Q: What surface does the antibody Fv cover on this target, the co-chaperone DjlA N-terminal domain-containing protein from Flavobacteriaceae?

Target: MSDFKTTWTQKELSAYLLLYCANVDYIESEEEVEMIRAKVDPAEYKSIHKEFEHDNDYQSIQKIQAAVERLGLSKTHIDIMIAEMKALFVADGEFDATEHALFNGIKKLLEEQ

Starting Fv: VH: EVQLQQSGPVLVKPGASVKISCKASGYTFTNYIMHWVRQSNGKSLEWIGRIEVKDGKTSYKHNFKDKASLTVDKSSSTAYMELHSLTSEDSAVYYCARELLPYWGQGTTLTVSS VL: QAVVTQESALTTSPGETVTLTCRSSTGADSIRHFANWVQEKPDHLFTGLIAGTFIQLPGVPARFSGSLIGDKAALTITGAQTEDEAIYFCALRFGDYLVFGGGTKLTVL

Backbone model:
């Protein structure tokens, strides 16, 4: 159904997902960038970041969903990605009702696949 | 319990400047962007600009770069918008709205009349 | 120069499902949208409903949902209620800027 196939590894999917999370609230802080860069090697980071910069929100959602399905991630791997997302949302300080809503919305996206 | 309380209505003559305040409560003021938006004549909303409260970094719609100046006072949790060289076309209701737009101020009516 | 287009008006009935749409008319290929949906009720009462295209904001009734229909952002009200009569604005993100649509007046009869 989706025309947005990816060849991402699990690490590349994680980096892309965290980039999406960091940008949905407008601020890509230095702390968040460091967390994302830790997921992949520098060349992979550059490639994933460039791809993210060229995607709109429709493309991003479709690619993430397609990659989760294609990779057939275990519940353990999904839970790890969810924990990484939460750590990213709290990296700048407080985690208020709006960040909870963002986190829970994206979490549902991952779990409903 | 998040509240954005704006200053009251303003009536000024053309050429004046005005400073509209937006006092935030119920959240950590420095963690979020503040947007400013206006609504003219009950019509569409027009985005004016935003300020990143933490470091004071601003972005403006092109036609507002010389019209609006956005600042913050972290100690009072208050965002400000100063509007310069006002004309009757600047008469509108002005709003502050927090990052992602969940919470809006009550609006400040600006009337520019000769 | 982006223009964001919404239906000018829609009419529905209590209990019906209605969908409002929002799209950029410029066709900018690389611009992230992260659509926001905002409700304006009488006396300039603005409340955010949806952020990040699909994320329901705190305190928003469950009947409001955000989605994508092709390259359009969509706000769906499942089981509309008479109090949902309002003007609905979308805002699309273009880099650091937001661009609002013209608003959709929803009438619930």
């Amino acid at each position: 159904m989706s025309d947005f196939k990816t060849t991402w590894t699990q690490k590349e999917l994680s980096a892309y997902l965290l980039l999406y999370c960091a940008n949905v609230d407008y601020i890509e802080s230095e702390e968040e960038v460091e967390m994302i860069r830790a997921k992949v090697d520098p060349a992979e980071y550059k490639s994933i970041h460039k791809e993210f910069e060229h995607d709109n929100d429709y493309q991003s959602i479709q690619k993430i969903q397609a990659a989760v399905e294609r990779l057939g991630l275990s519940k353990t791997h999904i839970d790890i990605m969810i924990a990484e997302m939460k750590a990213l949302f709290v990296a700048d300080g407080e985690f208020d009702a709006t960040e909870h809503a963002l986190f829970n919305g994206i979490k549902k996206l991952l779990e409903e696949q | 319990e998040v509240q954005l309380q704006q200053s009251g209505p303003v009536l000024v003559k053309p050429g004046a400047s005005v400073k509209i305040s937006c006092k935030a409560s119920g959240y950590t003021f420095t963690n979020y962007i503040m947007h400013w938006v206006r609504q003219s004549n009950g019509k569409s909303l027009e985005w004016i600009g935003r300020i990143e409260v933490k470091d004071g970094k601003t972005s403006y719609k092109h036609n507002f770069k010389d019209k609006a100046s956005l600042t913050v006072d972290k100690s009072s949790s208050t965002a400000y918008m100063e509007l310069h060289s006002l004309t009757s076309e600047d008469s509108a209701v002005y709003y502050c709205a927090r990052e992602l737009l969940p919470y809006w101020g009550q609006g400040t009516t600006l009337t520019v009349s000769s | 120069q982006a223009v964001v287009t919404q239906e000018s008006a829609l009419t529905t009935s209590p209990g019906e499902t209605v969908t409002l749409t929002c799209r950029s008319s410029t066709g900018a290929d690389s611009i992230r949208h992260f659509a926001n949906w905002v409700q304006e009720k009488p006396d300039h009462l603005f409340t955010g409903l949806i952020a990040g295209t699909f994320i329901q904001l705190p305190g928003v009734p469950a009947r409001f949902s955000g989605s994508l229909i092709g390259d359009k952002a969509a706000l769906t009200i499942t089981g509309a209620q008479t109090e949902d009569e309002a003007i609905y604005f979308c805002a699309l993100r273009f880099g650091d800027y937001l661009v609002f649509g013209g608003g959709t007046k929803l009438t619930v009869l």

A: It covers helical surface bearing Y20, V24, I61, A101 and L102, along with Y26 in a loop and the acidic D25, D57, E94 and D96. Target residues have no prefix, while H: and L: mark the binder's heavy and light chains, each numbered sequentially. All structures, and all verdicts on whether binding improves, weakens or holds, are computed rather than measured.

Q: The starting design is the reference, our running best. How does the first trial, H:R50I/H:Y103F, compare?

A: H:R50 in CDR-H2 grazes Y26, and H:Y103 in CDR-H3 grazes T98. The pair scores far below the reference. No reliable pose emerges, and such faint contacts don't explain the loss.

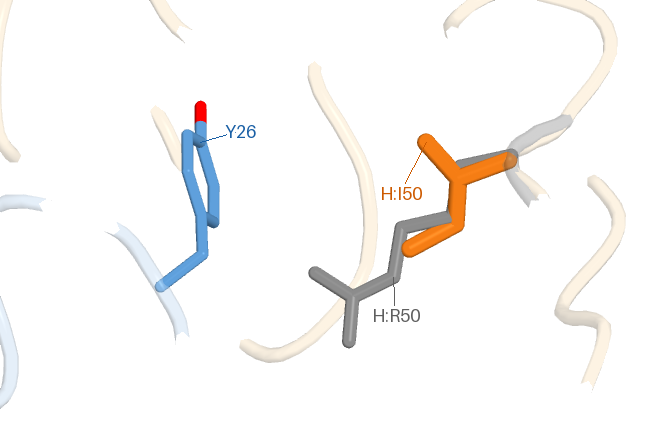
H:R50I near Y26, overlaid on the earlier pose, with the old side chain gray, the new one orange and target residues blue. Each close-up shows one of several predicted models, with close polar atoms joined by dashes; the text goes by what most predictions agree on, which may be fewer bonds.

Q: What about H:Y103V alone?

A: The tyrosine only brushes T98, yet the swap is strongly disfavored by the calculation. The placement becomes uncertain. Perhaps the ring supports the base of CDR-H3 in a way valine cannot.

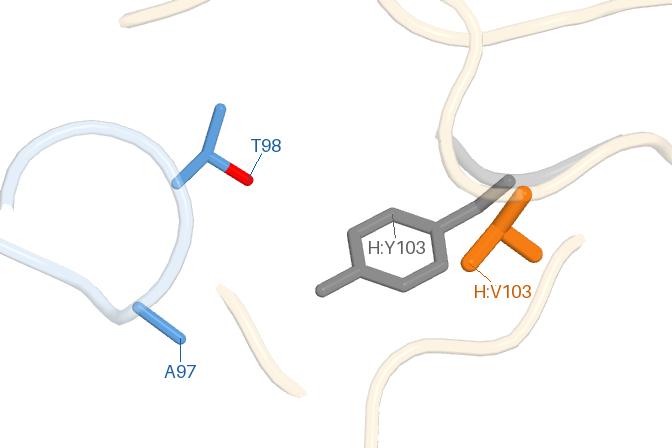
H:Y103V beside A97 and T98, overlaid on the earlier pose.

Q: And H:R98Q/H:L100M?

A: In CDR-H3, H:R98 forms a salt bridge with D96 and a hydrogen bond to T98, while H:L100 rests against Y26 and L102. This variant scores far below the reference. It has no dependable pose. Glutamine cannot supply the charge, but the more flexible methionine may also contribute.

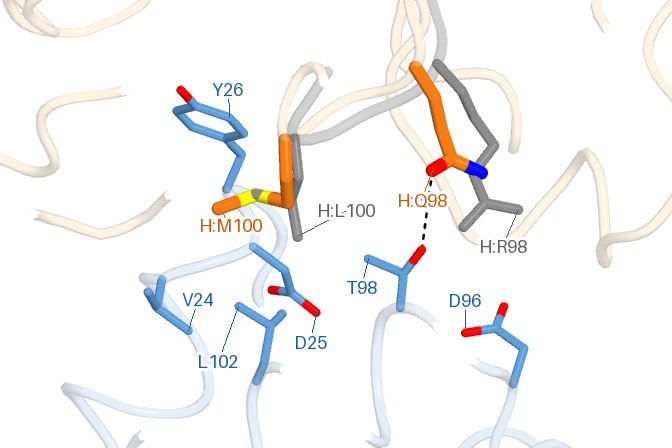
H:R98Q/H:L100M with Y26, D96, T98 and L102.

Q: What does H:H35Y do?

A: This CDR-H1 histidine has marginal contact with Y26. The calculation disfavors tyrosine. The complex is not confidently placed, possibly because the larger ring crowds the space between the variable domains.

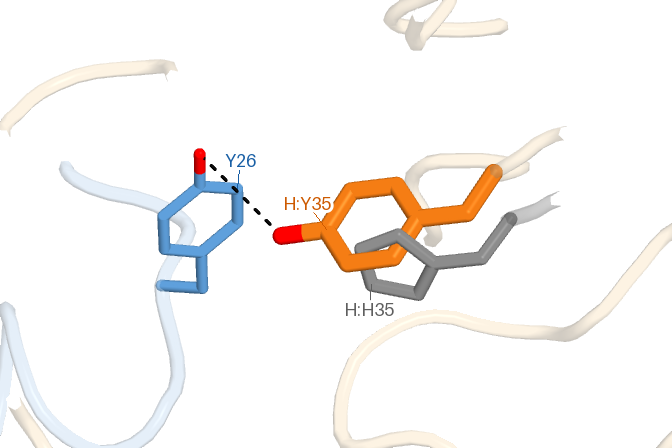
H:H35Y near Y26.

Q: How does L:D29S fare?

A: The aspartate, in CDR-L1, skims H54 and N56. Serine scores about level with the reference, which stays. It skims the same residues plus Q59, and framework residue L:L68 gains contact with D57. The charge here seems dispensable.

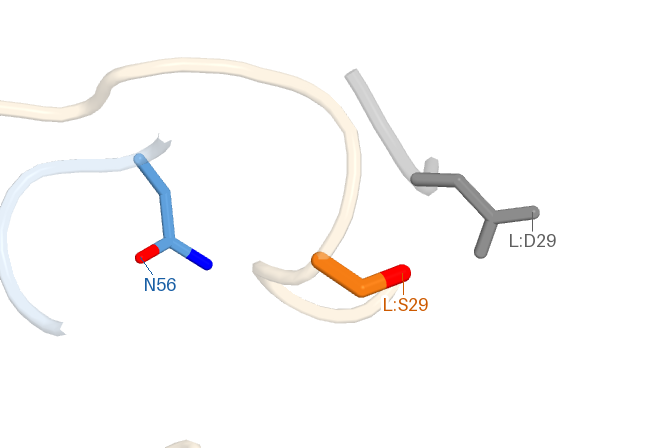
L:D29S near N56, with the old binder overlaid on the new pose.

Q: What comes of H:Y103F/L:I55L?

A: H:Y103 grazes T98, and L:I55 in CDR-L2 lies against A101, L102 and I106. The pair is heavily disfavored. No trustworthy pose results. Both swaps look conservative, but either the lost hydroxyl or the shifted branch could matter.

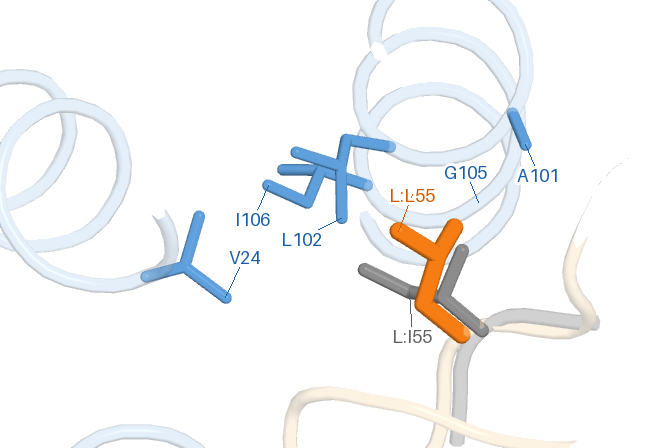
L:I55L with A101, L102 and I106, overlaid on the earlier pose.

Q: And L:F54A/L:R93H?

A: L:F54 in CDR-L2 covers Y20, I61, G105 and I106. L:R93 in CDR-L3 hydrogen-bonds to the N23 backbone and leans on Y26. The result scores far below the reference. The pose is unresolved, plausibly because alanine gives up nonpolar surface, histidine lacks arginine's reach, or both.

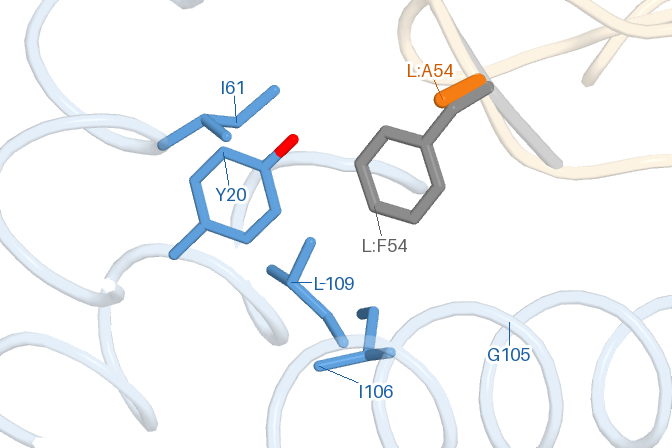
L:F54A with Y20, I61, G105 and I106, overlaid on the earlier pose.

Q: What happens with H:E99D/L:D29V?

A: H:E99 in CDR-H3 sits near the like-charged D25, and L:D29 skims H54 and N56. The calculation strongly disfavors the pair. It yields no clear pose. Aspartate keeps the negative charge and valine adds branching to a loop, but their effects cannot be separated.

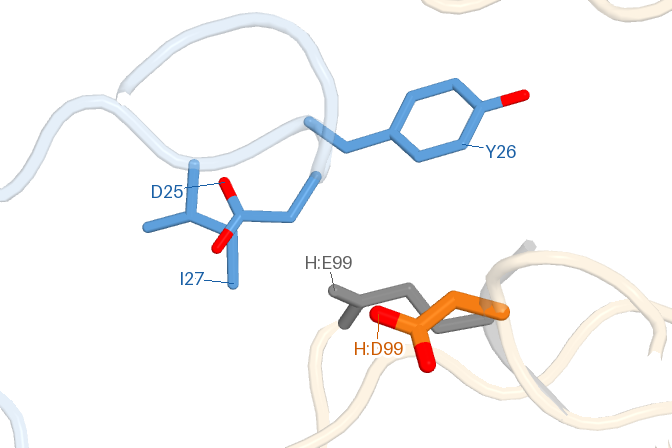
H:E99D near D25 and Y26, overlaid on the earlier pose.

Q: How about H:Y32H/L:R32K?

A: H:Y32 in CDR-H1 hydrogen-bonds to D96 and the target's E99, also packing against the latter. L:R32 in CDR-L1 lies on F52 and hydrogen-bonds to S60 and the backbones of F52 and D55. The pair scores above the reference and replaces it. Histidine now bonds to E94, while lysine keeps the arginine's contacts. The shorter ring may suit this acidic loop, though neither swap is tested alone.

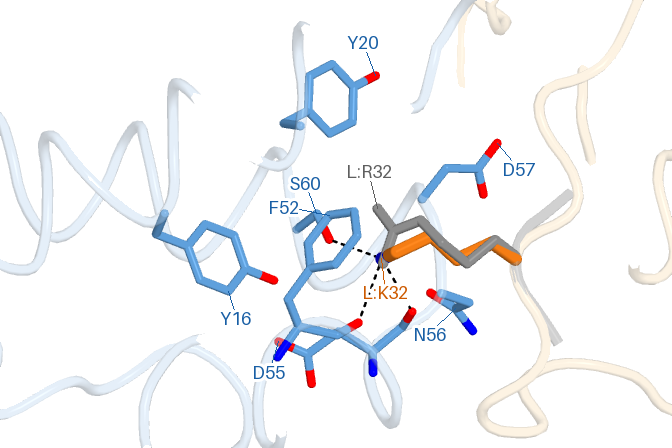
L:R32K with F52, D55 and S60.

Q: What does H:H32Y/L:F54Y give?

A: In the new reference, H:H32 bonds to E94 and L:F54 touches I61 and L109. The variant scores far below it. H:Y32 recovers its original contacts in place of E94, and L:Y54 keeps only I61. A hydroxyl may suit that nonpolar patch poorly, but the reversion could also be costly.

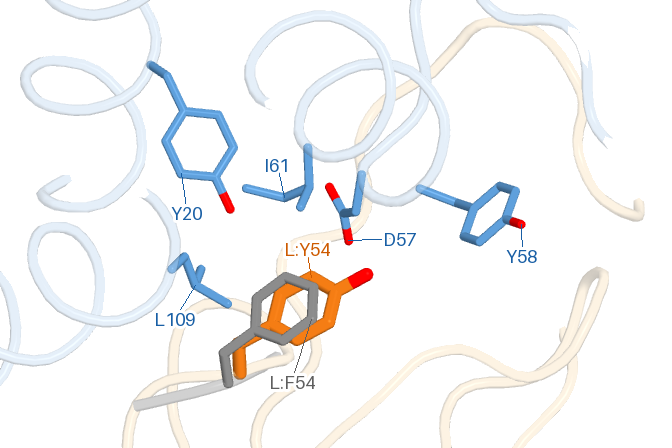
L:F54Y with Y20, I61 and L109.

Q: And L:I55Y/L:R93K?

A: L:I55 sits against A101, L102, G105 and I106, while L:R93 holds the N23 backbone and Y26. These swaps are sharply disfavored. No convincing pose remains. Tyrosine may be too bulky against the helix, and lysine keeps the charge but lacks arginine's flat hydrogen-bonding group.

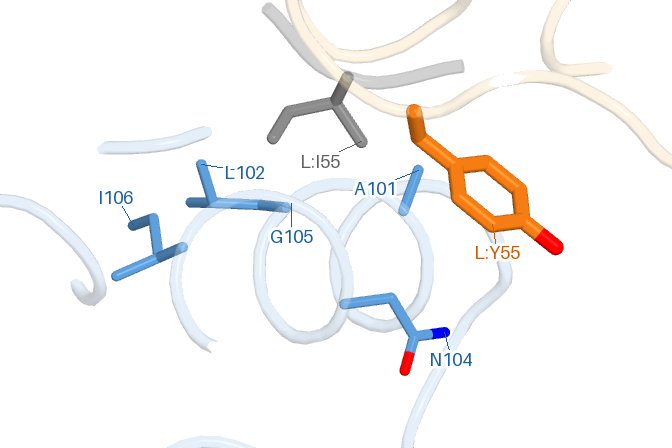
L:I55Y with A101, L102, G105 and I106.

Q: Where does L:D29Y/L:F34W land?

A: L:D29 grazes N56. L:F34, also in CDR-L1, nestles against Y20, N23 and V24, and its backbone bonds to D57. The pair scores below the reference. Tryptophan keeps those contacts and adds F52, while tyrosine finds no stable partner. H:T28 gains a bond to E94, but L:S30 loses H54 and L:F54 loses L109. The extra bulk may shift neighboring residues.

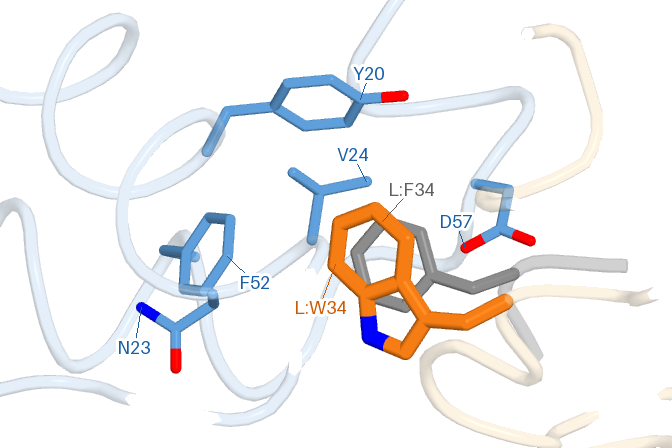
L:F34W with Y20, N23, V24, F52 and D57.

Q: What about L:T53S?

A: This CDR-L2 threonine hydrogen-bonds to D57. Serine is favored by the calculation and joins H:H32 and L:K32 in the reference. The bond persists, while L:S30 loses contact with H54. The contacts don't explain the gain, though dropping the methyl may let the hydroxyl settle more easily.

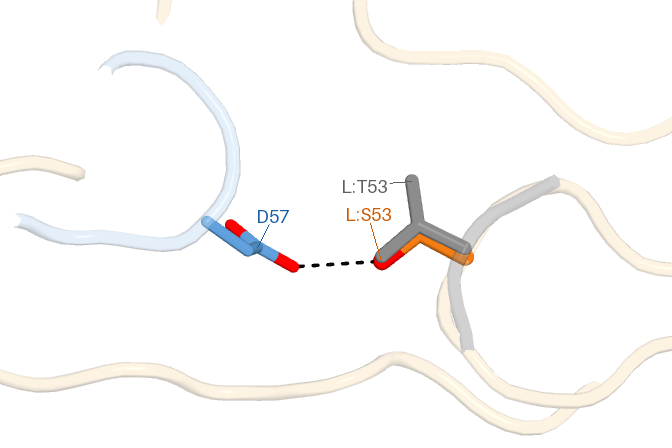
L:T53S beside D57.

Q: How does H:R50S/L:A35F compare?

A: H:R50 brushes Y26, and L:A35 in CDR-L1 brushes D57. Together the swaps score far below the reference. The docking is uncertain. Removing a large side chain or inserting a ring could each disturb the antibody's own packing.

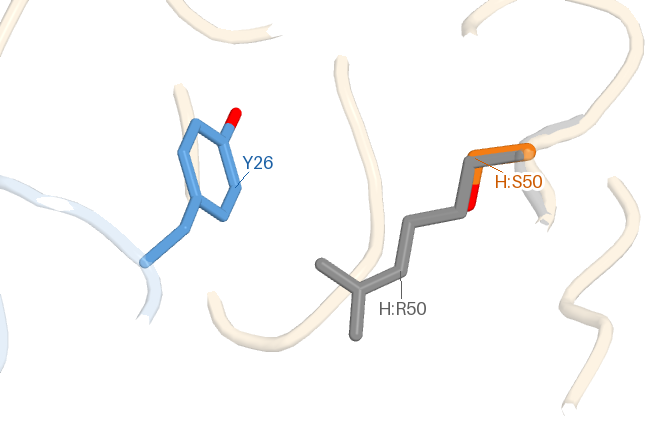
H:R50S near Y26, overlaid on the earlier pose.

Q: And L:G52L?

A: This CDR-L2 glycine lies just within reach of Y20 and V24. Leucine is strongly disfavored. No firm pose is found, suggesting that there is little room or that the loop needs glycine's backbone freedom.

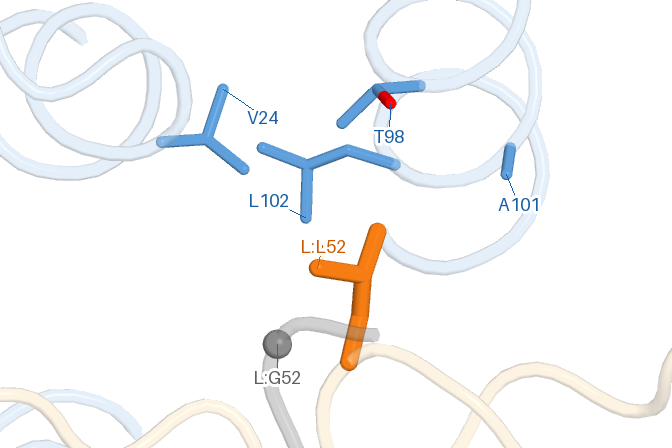
L:G52L with V24, T98, A101 and L102.

Q: What is the verdict on H:H32Y/L:D29V?

A: H:H32 bonds to E94, and L:D29 grazes N56. The combination scores far below the reference. Its pose is unreliable. Each swap has already appeared in another disfavored pair, so both are suspect, but neither is isolated.

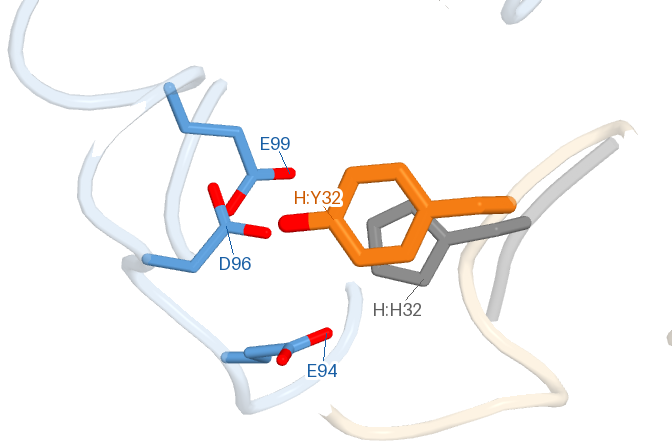
H:H32Y with the target's E94, D96 and E99, overlaid on the earlier pose.

Q: What about H:Y27F/L:F54V?

A: H:Y27 in CDR-H1 skims E94, and L:F54 now rests on I61 and G105. The calculation disfavors the pair. H:F27 still skims E94, while valine reaches only I61. H:L100 trades T98 for D25, and L:I55 loses A101. Valine may be too small to span the patch, though the other swap could contribute.

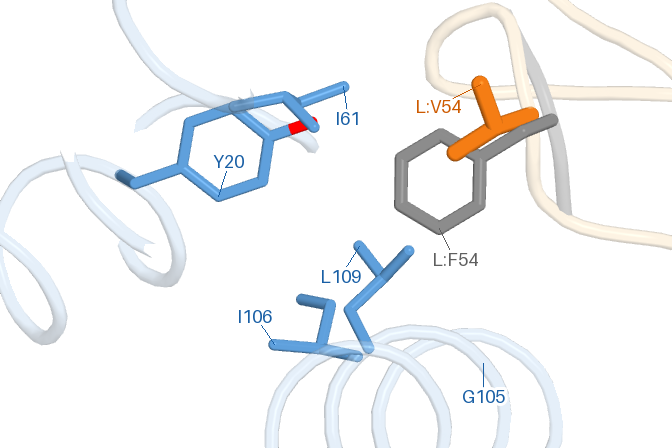
L:F54V with Y20, I61 and G105.

Q: Which design comes out best overall?

A: The one carrying H:Y32H/L:R32K/L:T53S, which scores far above the start and has a confidently predicted interface.

Final Fv: VH: EVQLQQSGPVLVKPGASVKISCKASGYTFTNHIMHWVRQSNGKSLEWIGRIEVKDGKTSYKHNFKDKASLTVDKSSSTAYMELHSLTSEDSAVYYCARELLPYWGQGTTLTVSS VL: QAVVTQESALTTSPGETVTLTCRSSTGADSIKHFANWVQEKPDHLFTGLIAGSFIQLPGVPARFSGSLIGDKAALTITGAQTEDEAIYFCALRFGDYLVFGGGTKLTVL

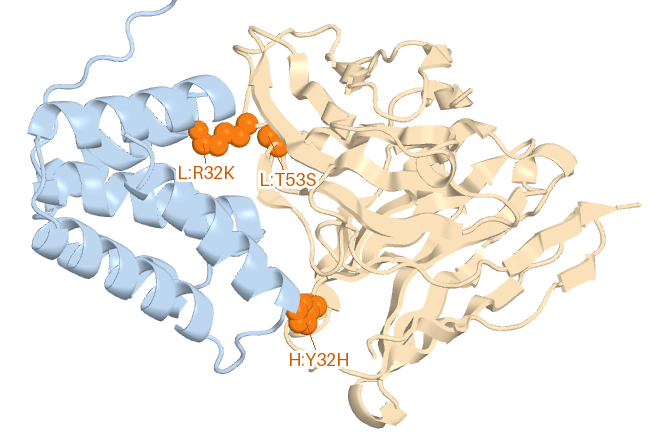
The final complex, with the target pale blue, the binder pale orange and the changed side chains as orange spheres.

Q: So what does this target want from a binder?

A: The predictions favor hydrogen-bond donors facing its acidic residues and exposed backbone: arginine at H:98 for D96, arginine at L:93 for N23, and serine at L:53 for D57. Histidine at H:32 for E94 and lysine at L:32 for the F52 and D55 backbones are favored as a pair.

The nonpolar surface is served by L:F34 on Y20 and V24, L:F54 on I61 and G105, L:I55 and L:P58 around A101, and H:I33 and H:L100 on Y26. Every variant that resizes or reshapes one of these scores lower, though always with a second swap present.

The calculation argues most directly against bulk at L:G52 or H:H35 and against valine at H:Y103. A residue that hardly contacts the target is not necessarily free to change.